# Substitutions in a minibinder against an SCP2 domain protein

The target is an SCP2 sterol-binding domain-containing protein from Alphaproteobacteria.

Target sequence: MPVDQLTDQVRQRVTYAGAFGGRIKLDLNGEGTILLDGASAPPQVSNDDADSDATVKMSMDTLRGLLDGTQDPTLAFMTGKIKVDGSMGYAMKLASLLEE

Starting binder sequence: SYPARIKKIIDDLKAESIATPPEKVDEFAEKAAAKKAEARALYSKISPEGQKVFPKKDVEDAFFVLEYAVERKRRERARLRREANQ

All structures and outcomes here are computed predictions, and none has been measured in an experiment.

## The middle of binder helix 4

Step 1. Scored D61H. Predicted verdict: a loss. In the starting design, which is the first baseline, binder Asp61 rests against target Met88. With histidine there, the binder has no reliable placement on the target, so its new contacts cannot be read. The ring may fit poorly where the short aspartate sits, or the negative charge may matter.

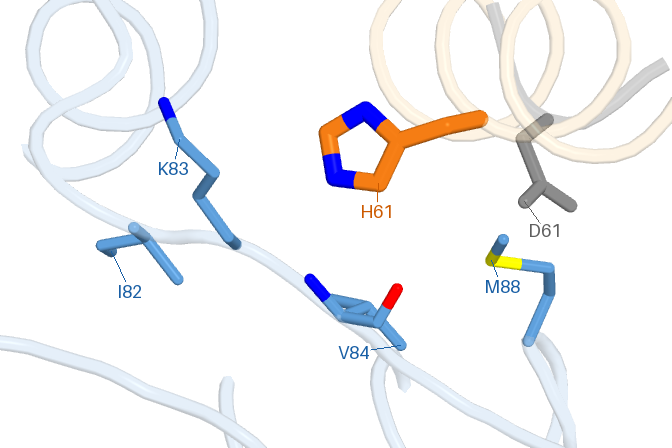
D61H near target Ile82, Lys83, Val84 and Met88, with the old side chain in gray, the new one in orange and target residues in blue. Only one of the repeated predictions is pictured each time, with dashes for its possible hydrogen bonds; the text follows the consensus of the predictions, so the two can differ.

Step 2. Carrying V65Q and A69D, the binder is expected to attach to the target much less firmly. Binder Val65 sits among target Phe77, Met78 and Met88, while Ala69, a helical turn along, grazes target Thr74 and Met78. The variant settles into no dependable binding mode. Polar groups probably give up water here without finding good partners, though the two substitutions cannot be judged separately.

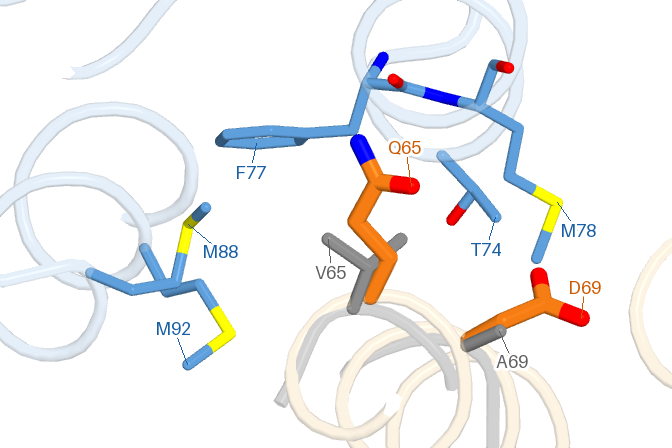
V65Q and A69D laid onto the earlier design's pose, with target Thr74, Phe77, Met78, Met88 and Met92.

Step 3. As for A69E, the binder ends up binding worse in the prediction. Alanine's light touch on target Thr74 and Met78 gives way to an uncertain complex. A likely reading is that this spot has room for a methyl group but poorly accommodates a longer, charged side chain.

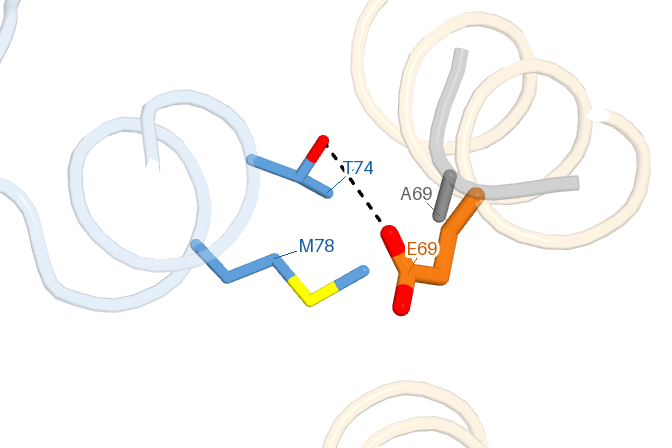
A69E beside target Thr74 and Met78.

Step 4. D61L leaves the design a much weaker binder in the model. Leucine might seem a natural partner for target Met88, which the aspartate touches, yet the variant cannot be placed with confidence. Both histidine and leucine add bulk and remove a negative charge, so either change could be responsible. The starting design remains the baseline.

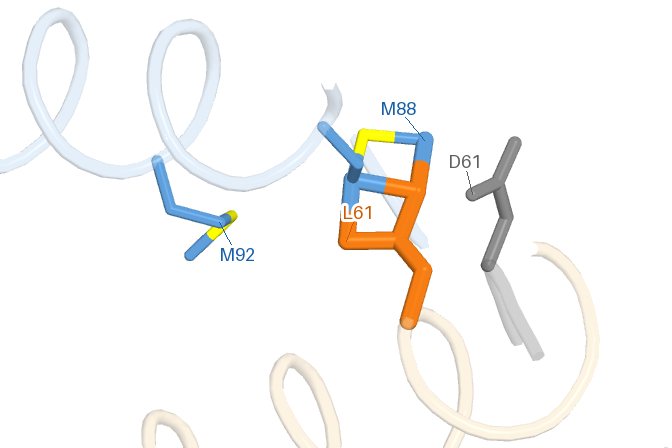
D61L beside target Met88 and Met92.

## Binder helix 1 and target Met78

Step 5. Scored K14E. Predicted verdict: a gain. Binder Lys14 lies against target Met78, and glutamate keeps that contact. Both side chains have a hydrocarbon stem that can cover a methionine, so the contact alone does not explain the improvement. Reversing the charge may suit the wider electrostatic surroundings. K14E joins the baseline.

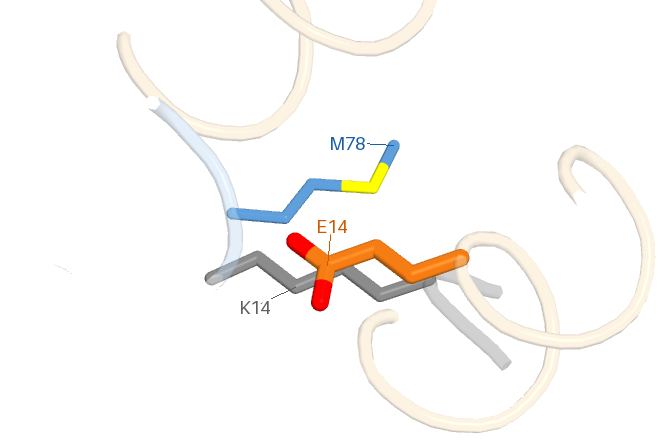
K14E beside target Met78.

Step 6. Carrying E14Q, the binder is predicted to hold the target less firmly. Glutamine still meets target Met78, but over on helix 4, binder Val65 loses touch with target Met88. Because glutamine has nearly the shape of glutamate without its charge, the comparison suggests that the charge contributes. Glu14 stays.

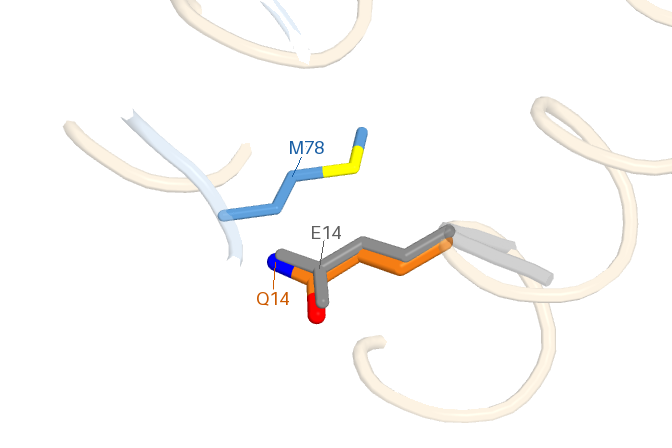
E14Q beside target Met78.

## Along binder helix 4

Step 7. As for K57N with R72W, the binder ends up with far worse predicted binding. In the baseline, binder Lys57 donates a hydrogen bond to the backbone of target Gly86, in a loop. Binder Arg72 forms salt bridges with target Asp72 and Glu99, hydrogen-bonds to Thr74 and leans on Pro73.

The variant has no trustworthy bound arrangement. Asparagine may be too short to reach the loop, and tryptophan cannot form salt bridges, but the share of each in the loss is unknown.

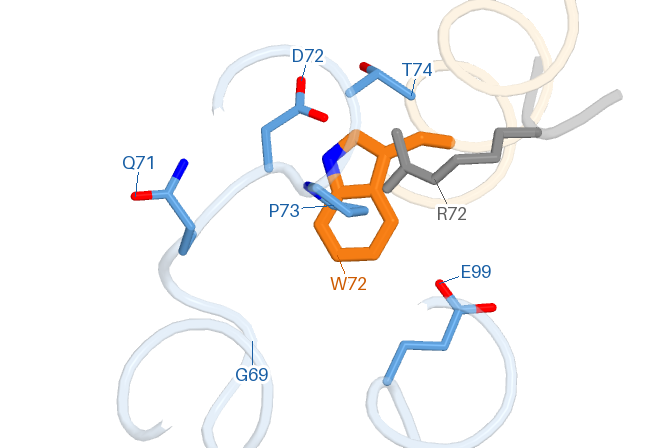
R72W among target Asp72, Pro73, Thr74 and Glu99.

Step 8. Y68K leaves the design a far weaker binder by prediction. In the baseline, the ring of binder Tyr68 lies against target Pro73 and Met92. With lysine, the model finds no convincing way to seat the binder. A flexible, charged chain probably cannot replace a broad ring on these nonpolar residues.

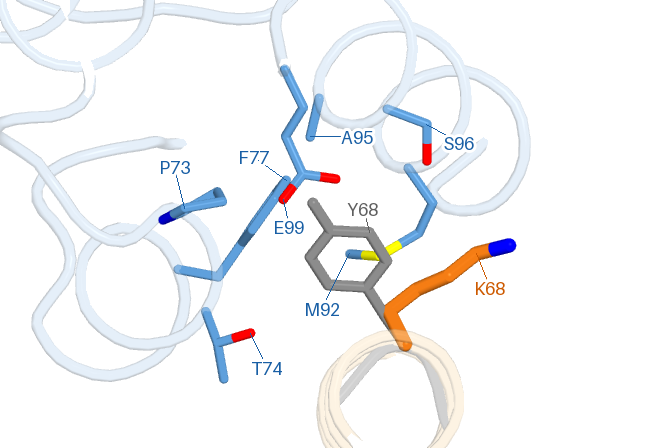
Y68K laid onto the earlier design's pose, with target residues including Pro73, Thr74, Phe77 and Met92.

Step 9. Scored R72H. Computed verdict: a loss. Histidine makes a hydrogen bond to target Glu99, but the arginine's salt bridges and its contacts with target Pro73 and Thr74 are gone. Histidine is shorter and mostly neutral, which suggests that this position needs reach and positive charge to engage both acidic residues.

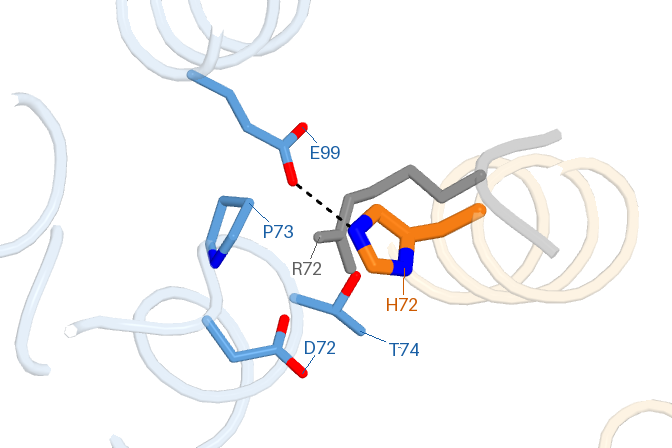
R72H among target Asp72, Pro73, Thr74 and Glu99.

## The flanks at target Met78 and Glu99

Step 10. Carrying E14R, the binder is expected to attach less firmly. Arginine keeps the contact with target Met78, but binder Ile18 loses its own contact with that methionine. Lysine, glutamine and arginine all trail glutamate at position 14, consistent with a preference for negative charge, although no charged target partner appears among its contacts.

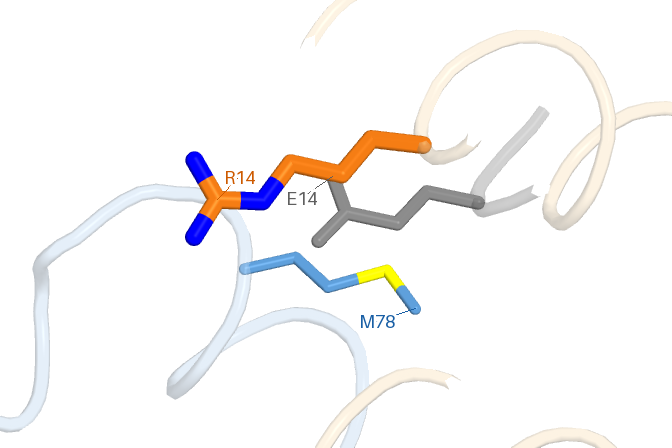
E14R beside target Met78.

Step 11. As for R75Q, the binder ends up binding about as well as before in the model. Binder Arg75, on helix 4, has a salt bridge to target Glu99 in the starting design but only brushes it in the current baseline. Glutamine makes no lasting contact with the target, so the arginine seems to contribute little here. The baseline keeps Arg75.

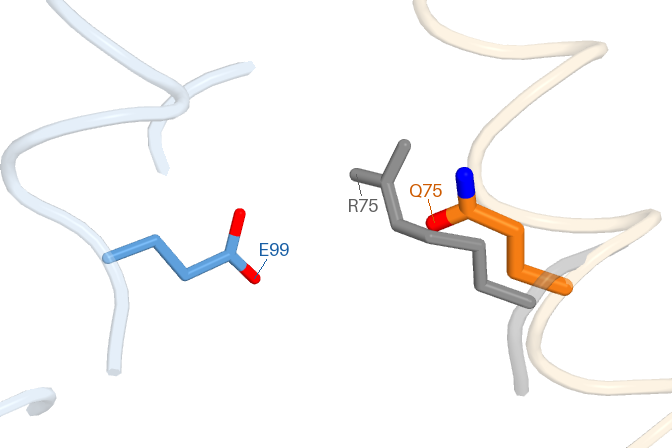
R75Q near target Glu99.

## The nonpolar patch around target Phe77

Step 12. V65I with Y68F leaves the design a stronger predicted binder. Binder Ile65 keeps valine's contacts with target Phe77, Met78 and Met88 and also reaches Met92. Binder Phe68 keeps tyrosine's contacts with target Pro73 and Met92 and picks up Thr74 and Phe77. Nearby, binder Phe64 regains a contact with target Met92 that is present in the starting design.

Isoleucine adds a carbon and phenylalanine sheds a hydroxyl, so together they plausibly fit this nonpolar surface more closely. Neither can be credited alone, and both join K14E in the baseline.

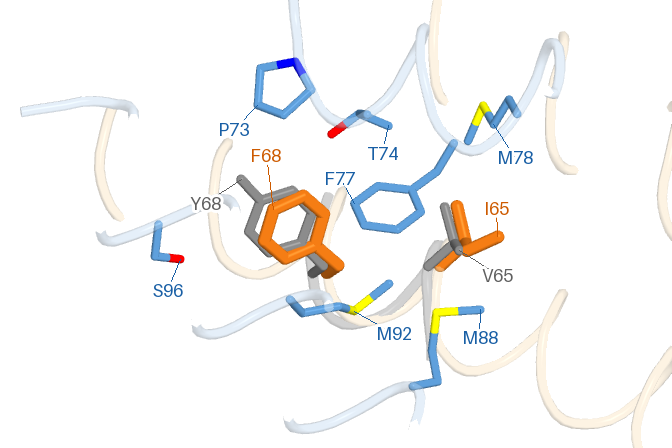
V65I and Y68F with target Pro73, Thr74, Phe77, Met78, Met88 and Met92.

## The target-facing side of binder helix 1

Step 13. Scored E14A. Predicted verdict: a large loss. Glutamate lies along target Met78, whereas the alanine variant has no well-defined position on the target. Every longer side chain tried here touches that methionine, and glutamine and arginine cost less than alanine does. Length therefore seems to matter as well as charge.

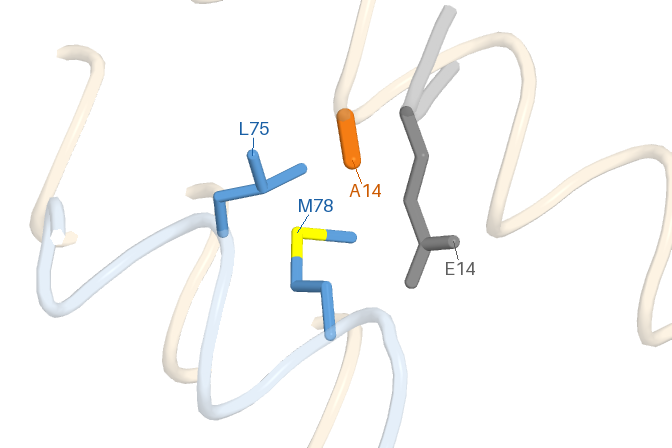
E14A near target Leu75 and Met78.

Step 14. Carrying S17E, the binder is predicted to attach with about equal firmness. Binder Ser17 only skims target Met78, and glutamate does the same. The position probably lies at the rim, where a larger, charged group can stay in water. The baseline keeps Ser17.

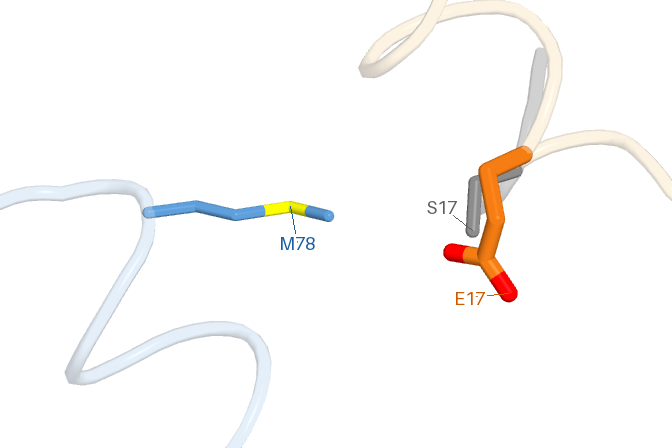
S17E near target Met78.

## The target's methionines and their neighbours

Step 15. As for F64L, the binder ends up binding better in the prediction. On binder helix 4, Leu64 touches target Met88 and Met92 just as phenylalanine does, while binder Ile65 loses its contact with Met92. The contacts do not account for the gain, though the smaller, branched leucine may nestle more easily against the flexible methionines. F64L joins the baseline.

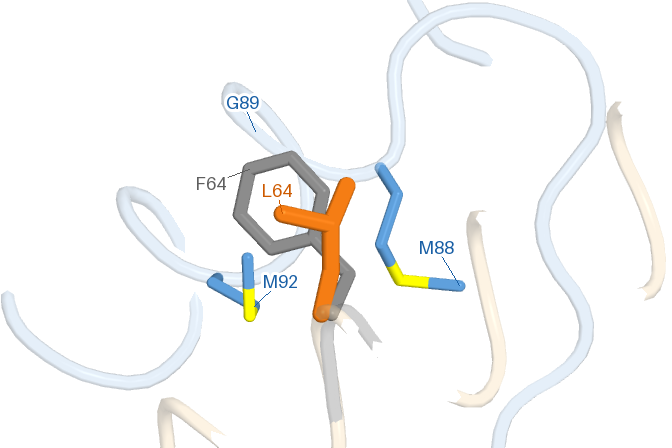
F64L beside target Met88, Gly89 and Met92.

Step 16. F68H leaves the design a much weaker binder in the model. Phenylalanine spans target Pro73, Thr74, Phe77 and Met92, but histidine retains only Met92. Binder Arg72 also loses its hydrogen bond to target Thr74, and a renewed contact between binder Ile65 and target Met92 does not compensate. Taken with the lysine result, this suggests that position 68 needs a large, mostly nonpolar ring.

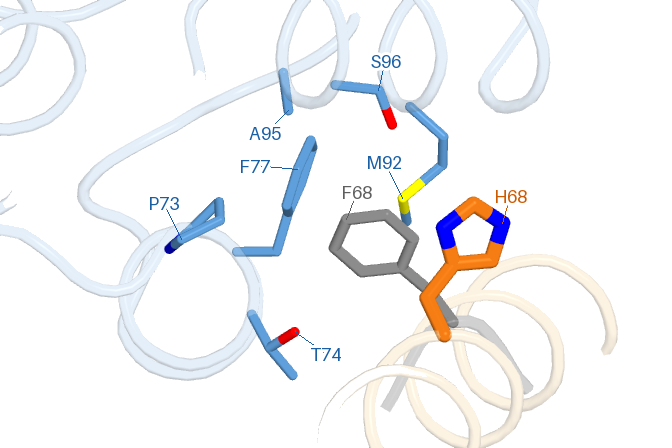
F68H with target residues including Pro73, Thr74, Phe77 and Met92.

Step 17. Scored I18F with I65M. Computed verdict: a large loss. Binder Ile18, on helix 1, rests on target Leu75 and Met78, while binder Ile65 meets target Phe77, Met78 and Met88. The variant yields no reliable complex. Both replacements are hydrophobic, so shape is the likelier problem, perhaps through crowding around Met78. Either substitution could be responsible, and neither is kept.

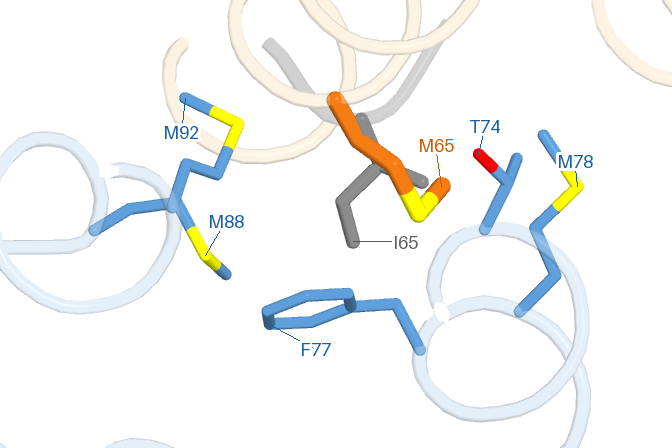
I65M among target Thr74, Phe77, Met78, Met88 and Met92.

## The whole interface

The best design carries K14E, F64L, V65I and Y68F. It is predicted to bind far better than the starting design, and its interface is modelled with confidence.

Final binder sequence: SYPARIKKIIDDLEAESIATPPEKVDEFAEKAAAKKAEARALYSKISPEGQKVFPKKDVEDAFLILEFAVERKRRERARLRREANQ

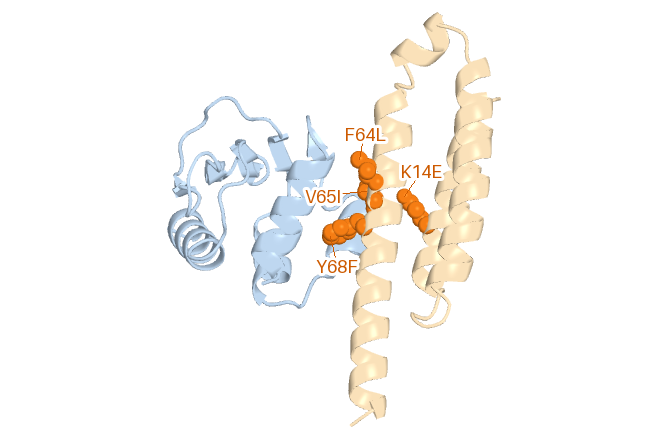
The final complex, with the target in pale blue, the binder in pale orange and the side chains that differ from the start as orange spheres.

The predictions favor a closely fitted nonpolar face on binder helix 4, covering target Pro73, Phe77, Met78, Met88 and Met92. That face does best with leucine at 64 and the pairing of isoleucine at 65 with phenylalanine at 68. From helix 1, binder Ile18 covers target Leu75 and Met78, and position 14 needs enough length to reach Met78, with glutamate the best of those tried.

Around this patch, the models favor arginine at binder position 72, where it bridges target Asp72 and Glu99. They also favor keeping the short Asp61 and small Ala69 of the binder. Binder Lys57 holds the backbone of target Gly86, though its separate value is untested. Binder positions 17 and 75 tolerate the polar replacements tried.

The predictions argue against lysine or histidine at binder position 68, histidine at 72, alanine at 14, glutamate at 69, and histidine or leucine at 61. Polar residues at 65 and 69 together also fare badly, as does phenylalanine at 18 combined with methionine at 65. Even on this nonpolar site, hydrophobic side chains appear to help only when their shape fits.